The target was the DUF1697 domain-containing protein from Robiginitomaculum sp.

Target sequence: MKTWILLLRGINVGGNNIIKMADLRDILTDAGYANVRTYIQSGNIAFESRKTNASKICQHVQDCIEKSHGFAPKALVMDVESVTDILANNPFPDAEDTPTLLHVCFLGQVPVDPNVEALNALCRDTEFFKITDTAVYLHLPEGIGKSKLAIQLEKHVGVPITARNWRSANKVLDLARLN

Starting nanobody, numbered sequentially along the chain: QVQLQESGGGLVQAGGSLRLSCAASGNIDRFYRMGWYRQAPGKERELVASIWSSGSTDYADSVKGRFTISRDNAKNTVYLQMNSLKPEDTAVYYCAAADKSLGYRYGRGPKAYDYWGQGTQVTVSS

Predicted complex (target, then binder):
């Protein structure tokens, strides 16, 4: 049995792609995933499975949601160790005291030649970022909502990203460690 | 130890030109980015221009079309050509470098840089 973290993108936003967390837990339980737990309504999920292939789990979950709700949200599946390492490697430790202004952008695959110069030109003077093979870290002291860096991040990184603020990222890791 | 030494500052009339130089004591190839910042009295240090090891450049909006950053790897030197100078350009100008051996970090603010020069005064009279 291995514990998995699942992050969904773009659910329950502005009346679009609506899914109740109770229904999501039922969908995943009926699909054979154990001890399904959720944190808030933005698609932060933890569960156990004997399956070991994150890519296959990701596709299976998307198929189950589509069958039940008529849409297939973008999804990312990671094991607990990977998320632990990503959070431990945060290059902006002072920003942890303002956890809604620090974002962890989980990468679905290793970026190939991200356009860091374009991203740098989009930064406000207060904004900083770092790209690794597994995550992009954003420190956005003026918030994410109108940050050109954040808005254009996925375009210039060149691989799918799933962003969570520092508070939510830690909460989903805490959720995954509950048994 | 990396040292950055600025030169070329001074007093100039509005509309005039100055060329700032920043000589690095170490091998400039280790720097993935170098830049010029300025600080006027009572204001925070702000980006003027930066140049990447690729040759790509970034400019503050207030200096676009008037200032040009360049680098000469053979001389371990970065230049800032400042044309059409205005009294608002009066500041201490600082050279900065970001060292790839200390890890890549990105941003337009001063905290993205590892090494700083002592600064050179530029004064533009009206």
């Amino acid at each position: 049995m291995k514990t998995w973290i699942l992050l969904l993108r773009g659910i329950n936003v502005g009346g679009n792609n609506i899914i109740k967390m109770a229904d999501l837990r039922d969908i995943l339980t009926d699909a054979g995933y154990a001890n399904v737990r959720t944190y808030i309504q933005s698609g932060n999920i933890a569960f156990e499975s004997r399956k070991t292939n994150a890519s296959k789990i990701c596709q299976h979950v998307q198929d189950c949601i589509e069958k039940s709700h008529g849409f297939a949200p973008k999804a990312l599946v990671m094991d607990v160790e990977s998320v632990t390492d990503i959070l431990a490697n945060n290059p902006f430790p002072d920003a942890e005291d303002t956890p809604t202004l620090l974002h962890v952008c989980f990468l679905g695959q290793v970026p190939v030649d991200p356009n860091v110069e374009a991203l740098n030109a989009l930064c406000r003077d207060t904004e900083f970022f770092k790209i690794t093979d597994t995550a992009v870290y954003l420190h956005l002291p003026e918030g994410i909502g109108k940050s050109k860096l954040a808005i254009q991040l996925e375009k210039h990184v060149g691989v799918p990203i799933t962003a969570r603020n520092w508070r939510s990222a830690n909460k989903v890791l805490d959720l995954a460690r509950l048994n | 130890q990396v040292q950055l030494q600025e030169s070329g500052g001074g007093l100039v009339q509005a509309g005039g030109s100055l060329r700032l130089s920043c000589a690095a004591s170490g091998n400039i190839d280790r720097f993935y980015r170098m830049g010029w910042y300025r600080q006027a009295p009572g204001k925070e240090r702000e980006l003027v221009a930066s140049i990447w090891s690729s040759g790509s450049t970034d400019y503050a909006d207030s200096v676009k079309g008037r200032f040009t950053i360049s680098r000469d790897n053979a001389k371990n030197t970065v230049y800032l050509q400042m044309n059409s100078l205005k009294p608002e350009d009066t500041a201490v100008y600082y050279c900065a470098a970001a060292d790839k051996s200390l890890g890549y970090r990105y941003g337009r603010g001063p905290k993205a840089y590892d090494y700083w020069g002592q600064g050179t005064q530029v004064t533009v009279s009206s």

All structures and binding outcomes here came from computational prediction, and none was measured.

The first step was D58T+G107S+G109N+A112D. In the binder's CDR2, D58 rested against target A121. In CDR3, the backbone of G107 hydrogen-bonded to target N120, G109 grazed target D125 and F128, and A112 lay against F128. In this variant, the predicted interaction with the target was greatly weakened, and the starting design was kept. The variant could not be placed reliably on the target. A side chain at 107 may have disturbed a backbone shape that glycine allowed, and aspartate would be a poor partner for the ring of F128, but neither effect was tested separately.

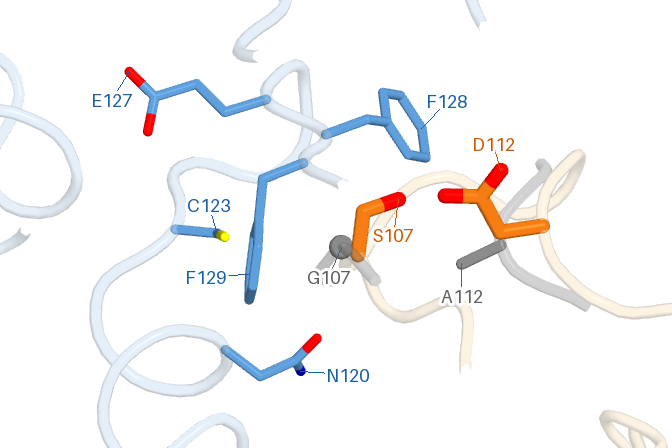
Binder mutations G107S and A112D laid onto the earlier pose near target N120 and F128, with old side chains in gray, new ones in orange and target residues in blue. Each close-up shows one of several predicted models, with close polar atoms joined by dashes; the description keeps to bonds found in a majority of the models.

The next step was W52F+D58N+K100P+G109S. Binder W52, in CDR2, covered the target's helical residues V116, E117 and N120. D58 met target A121, G109 was at the fringe of the interface, and K100 in CDR3 made no lasting contact. Predicted binding by this variant trailed far behind that of the best design so far, and the mutations were dropped. No dependable binding mode emerged, so contacts could not explain the loss. Proline restricts the backbone and could have reshaped CDR3, although the other mutations may have contributed.

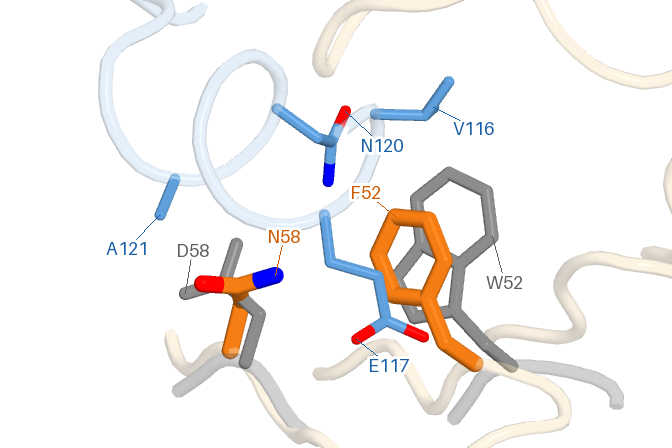
Binder mutations W52F and D58N, with target V116, E117, N120 and A121.

R33Q+S54F+Y104V+G109S touched all three binder loops. R33 in CDR1 hydrogen-bonded to target N120, and S54 in CDR2 to target E117. Y104 in CDR3 only brushed target K130, and G109 was similarly peripheral. There was reason to expect that this set made binding much weaker, and it was discarded. The variant's position on the target was uncertain. Phenylalanine at 54 could not donate a side-chain hydrogen bond to E117, which was one possible cost among several.

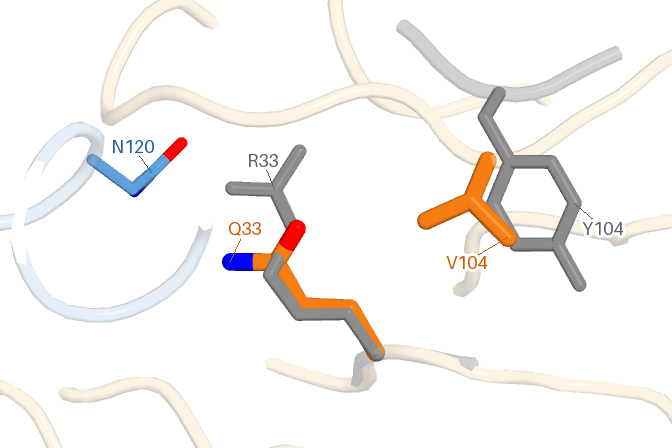
Binder mutations Y104V and R33Q laid onto the earlier pose, with target N120.

Next came R33Y+S56K+D58I+Y106Q. Besides the contacts of binder R33 with target N120 and binder D58 with target A121, this step involved a hydrogen bond from S56 in CDR2 to target E117. Y106 in CDR3 lay against target V116 and F129, and its backbone hydrogen-bonded to that of F129, a strand residue. The modelled interaction was severely weakened, so the starting design stayed. No convincing complex was obtained. Glutamine could in principle keep the backbone bond, but it lacked the broad ring that covered the two hydrophobic residues. Its share of the loss was unknown.

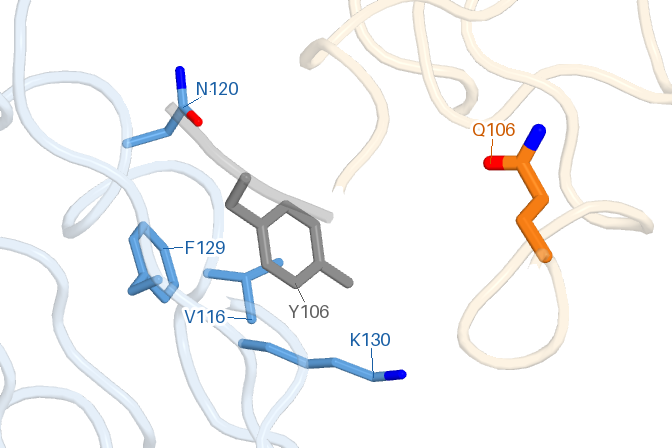
Binder mutation Y106Q laid onto the earlier pose, with target V116, N120, F129 and K130.

R33I was then tried alone, replacing the binder arginine that hydrogen-bonded to target N120. Computed binding by the R33I variant fell far short of that of the best design so far, and the variant was set aside. It had no well-defined placement on the target. Isoleucine has no side-chain donor, so the likely reading was that the starting design, with its particular neighbouring residues, depended on the arginine's bond or reach.

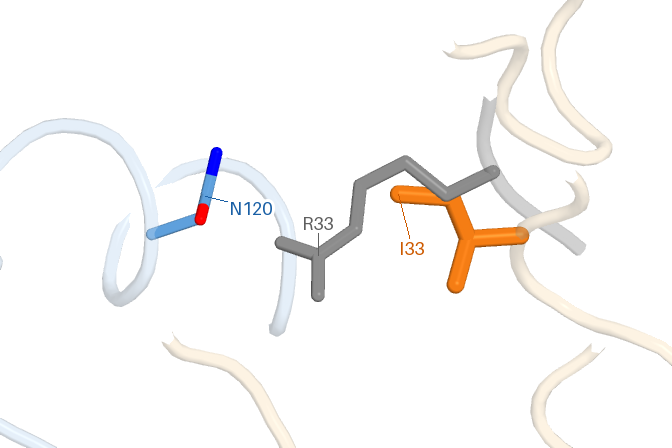
Binder mutation R33I, with target N120.

Y106F+G109H+A112L stayed within the binder's CDR3. Y106 sat on target V116 and F129, G109 skimmed target D125 and F128, and A112 met F128. These mutations were expected to make binding far weaker and were not kept. The prediction did not settle on a binding mode. Y106F removed only a hydroxyl, whereas the other two mutations added considerable bulk near F128. Crowding was therefore plausible, though a role for the hydroxyl could not be excluded.

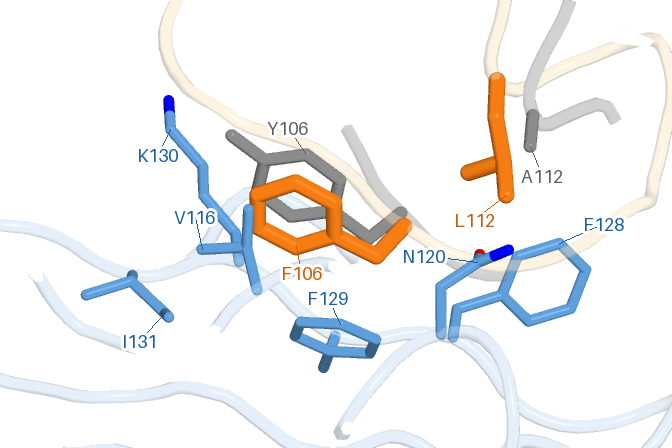
Binder mutations Y106F and A112L, with target residues including V116, F128 and F129.

The following step was S56W+R108V+G109Y+K111Q. Binder R108 in CDR3 ran along target N120, A121 and C123 and formed a salt bridge with D125 in a target loop. Binder K111 leaned on target F128, G109 lay lightly beside it, and S56 bonded to target E117. The predicted interaction was sharply weakened, leaving the best design so far unchanged. The variant could not be docked with any certainty. Valine had neither the length nor the charge to pair with D125, and two large rings had replaced small residues, so several causes were possible.

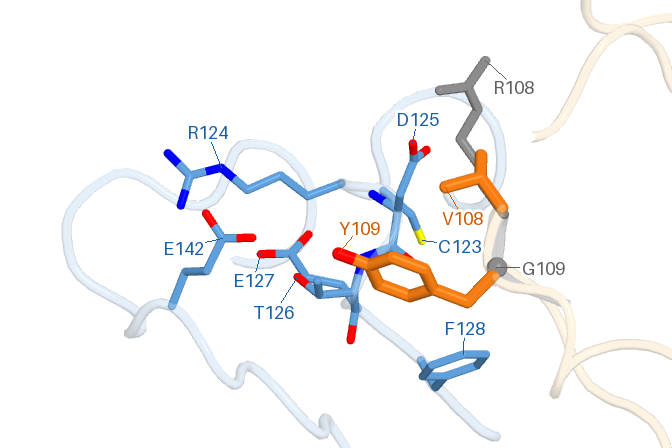
Binder mutations R108V and G109Y laid onto the earlier pose, with target residues including C123, D125 and F128.

Y106R changed only the binder tyrosine that covered target V116 and F129 and paired with the F129 backbone. Predicted binding by the Y106R variant lagged far behind that of the best design so far, and the tyrosine was retained. No reliable complex was found. Because this mutation stood alone, it showed that the side chain mattered in the model, even though the hydrogen bond here ran between backbones. A flexible, charged arginine probably suited this hydrophobic patch poorly.

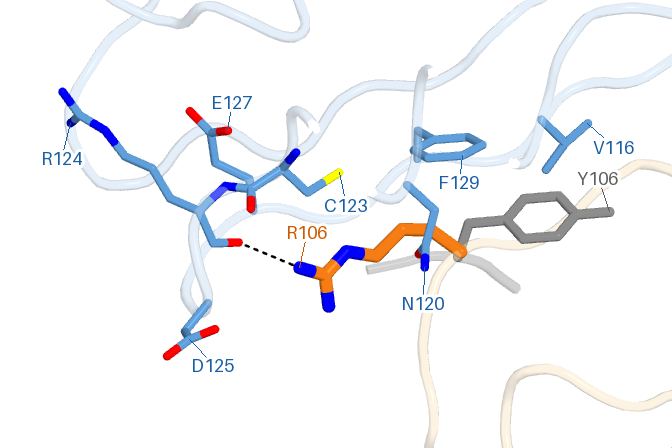
Binder mutation Y106R, with target residues including V116, N120 and F129.

S56H+Y104R+R105S+Y106S altered binder S56, the partner of target E117, and a consecutive stretch of CDR3. There, Y104 grazed target K130, R105 lay against F92 in a target loop, and Y106 met target V116 and F129. There was reason to expect much weaker binding, and none of the mutations was carried forward. The variant's placement was again unresolved. Serines at 105 and 106 would have offered little surface to the target's hydrophobic residues, a plausible cause that was not isolated.

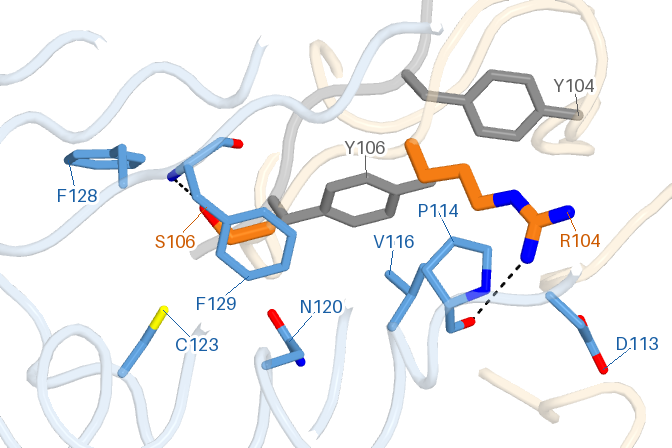
Binder mutations Y106S and Y104R, with target residues including D113, V116 and F129.

The next step was W52F+S53D+R105V+K111E. Binder W52 spanned target V116, E117 and N120, while its CDR2 neighbour S53 had no consistent contact. Binder R105 and K111 rested on target F92 and F128, respectively. In this variant, the predicted interaction was strengthened, and it became the best design so far. F52 kept the contacts with E117 and N120 but not V116, D53 stayed clear of the target, and binder S56 now nestled against E117. V105 still met F92 and E111 still met F128, suggesting that these rings needed hydrocarbon surface more than positive charge. The set also lowered the binder's positive charge, but no single mutation could be credited. Since W52F had also appeared in an earlier losing set, that loss evidently depended on its companions.

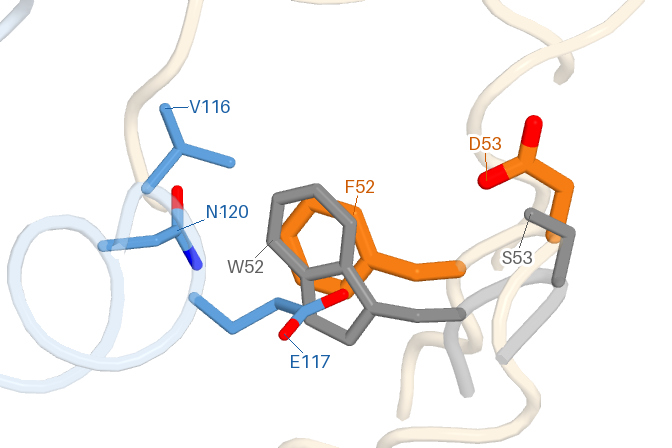
Binder mutations W52F and S53D, with target V116, E117 and N120.

R33Q+D53S+V105R+A112I was made on this new background. Binder R33 still bonded to target N120, D53 had no stable partner, V105 touched target F92, and A112 touched target F128. Modelled binding by this variant was far below that of the best design so far, which was kept. No trustworthy binding mode was found. Two of the mutations undid part of the preceding step, and isoleucine at 112 may have been too bulky beside F128, but these effects could not be separated from that of R33Q.

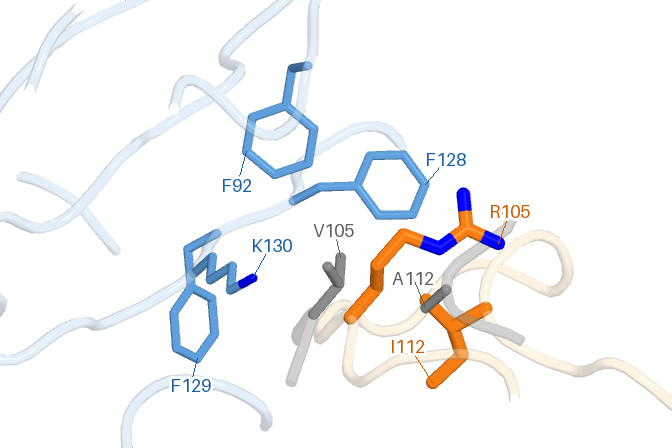
Binder mutations V105R and A112I, with target F92, F128, F129 and K130.

R33I+S54R+E111K followed. Beforehand, binder R33 and S54 hydrogen-bonded to target N120 and E117, respectively, and binder E111 lay on target F128. This combination was expected to make binding stronger, and all three mutations were carried forward. I33 only brushed N120, R54 formed a salt bridge with target D113 in place of the bond to E117, and the restored K111 stayed on F128. The salt bridge may have offset the lost hydrogen bonds, though it was not tested alone. R33I had been very costly by itself in the starting design, so the need for arginine at 33 apparently depended on the rest of the binder.

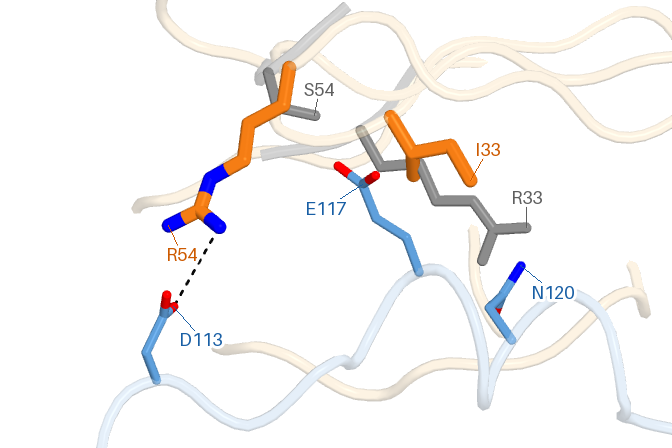
Binder mutations S54R and R33I, with target D113, E117 and N120.

The next step was I33L+R108L+K111N. Binder I33 had only a marginal contact with target N120, R108 lay against target C123 while pairing with D125, and K111 covered target F128. The computed interaction was greatly weakened, and the mutations were rejected. The variant could not be positioned with confidence. As in the earlier set containing R108V, the charge facing D125 was removed and the side chain at 111 was shortened. Either could have mattered, because both sets changed the two positions together.

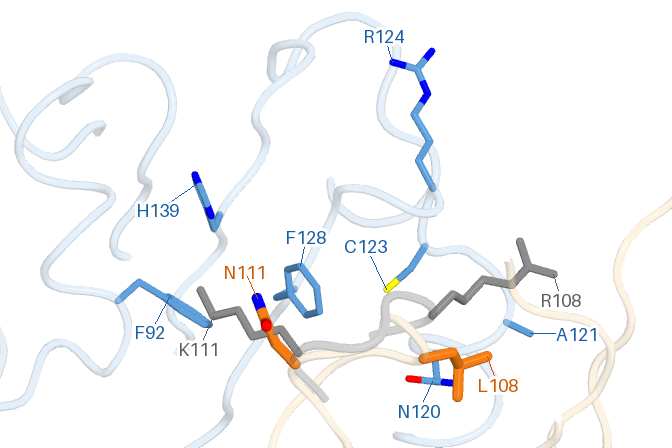
Binder mutations R108L and K111N laid onto the earlier pose, with target residues including C123 and F128.

D58W+V105W+A112V enlarged three binder side chains. D58 had touched target A121, V105 target F92 and F128, and A112 target F128. Predicted binding by this variant trailed that of the best design so far by a wide margin, and it was not kept. The binder shifted on the target. W105 now lay against target P114, V116 and I131 and made a backbone hydrogen bond with I131, while W58 and V112 had no persistent contacts. Binder Y32 and F52 reached target V116, but binder D53 came close to the like-charged target D113. Binder Y106 lost V116, G107 lost its bond to target N120, and K111 left F128. The added bulk probably did not fit the original arrangement, and the new contacts apparently did not repay those lost.

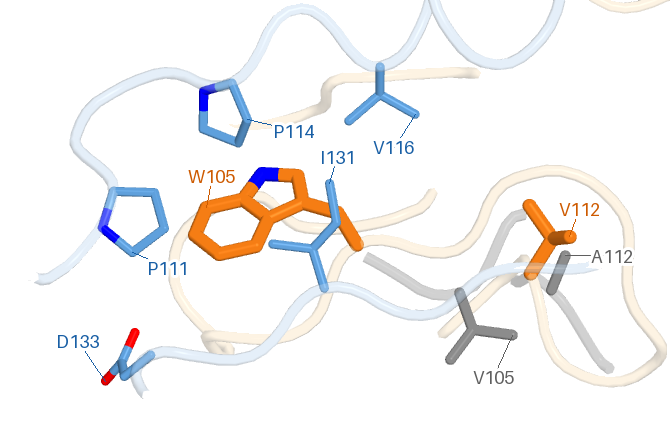
Binder mutations V105W and A112V, with the old binder laid onto the new pose near target P114, V116 and I131.

R54N changed only the binder arginine that formed the salt bridge with target D113. There was reason to expect that R54N made binding stronger, and it was adopted. N54 hydrogen-bonded to target E117, the partner of the original serine. A short, neutral donor thus outdid the salt bridge, perhaps because it bonded to the nearby helix without having to immobilize a long, flexible side chain.

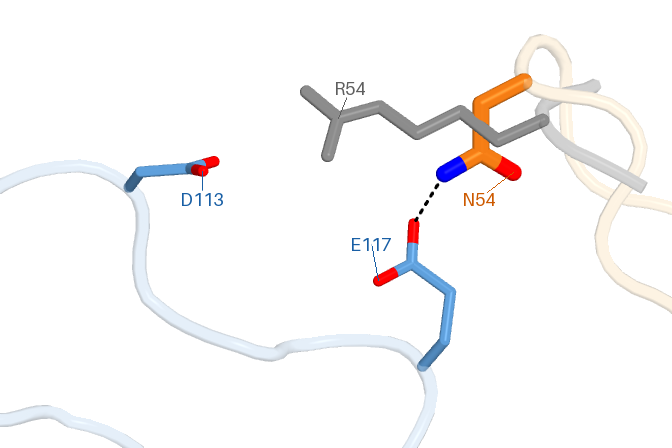
Binder mutation R54N, with target D113 and E117.

That variant was the best design overall. It differed from the start by R33I+W52F+S53D+S54N+R105V, had a confidently modelled interface, and was predicted to bind far better than the starting nanobody.

Final sequence: QVQLQESGGGLVQAGGSLRLSCAASGNIDRFYIMGWYRQAPGKERELVASIFDNGSTDYADSVKGRFTISRDNAKNTVYLQMNSLKPEDTAVYYCAAADKSLGYVYGRGPKAYDYWGQGTQVTVSS

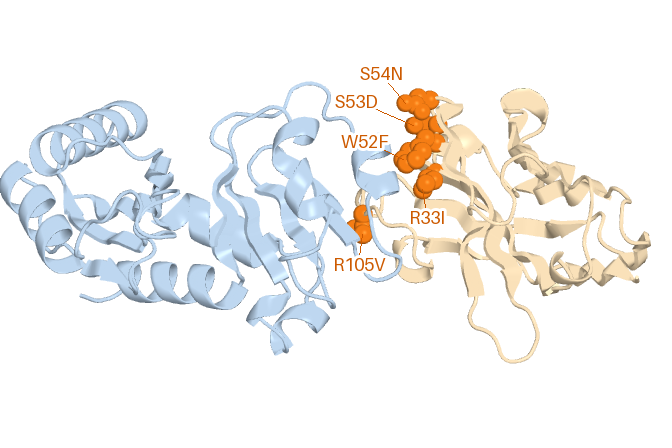
The whole final complex, with the target in pale blue, the binder in pale orange and the side chains that differ from the start as orange spheres.

The predictions favored a binder whose CDR3 lay across the target's strand residues F128 and F129 and the adjacent helix. Binder Y106 covered target V116 and F129 and paired with the F129 backbone, G107 bonded to target N120 through its backbone, and R108 supplied a long, positive side chain for target C123 and D125. Target F92 was suited by a compact hydrophobic valine at binder 105, and target F128 by a small alanine at 112 and a side chain with a hydrocarbon stem at 111, where either charge was accepted. In CDR2, the predictions favored an aromatic ring at 52 against target E117 and N120, a small residue at 56, and asparagine over arginine at 54 as a donor to E117.

The clearest things to avoid were arginine at binder 106 and loss of R33 with no other change to the starting design. Every variant that altered binder D58, Y106, G107, R108, G109 or A112 was also predicted to bind far worse, as was the one with tryptophan at 105. Apart from Y106R, those mutations were tried only in combination, so they argued for caution about added bulk and lost polar contacts without showing that each position was fixed.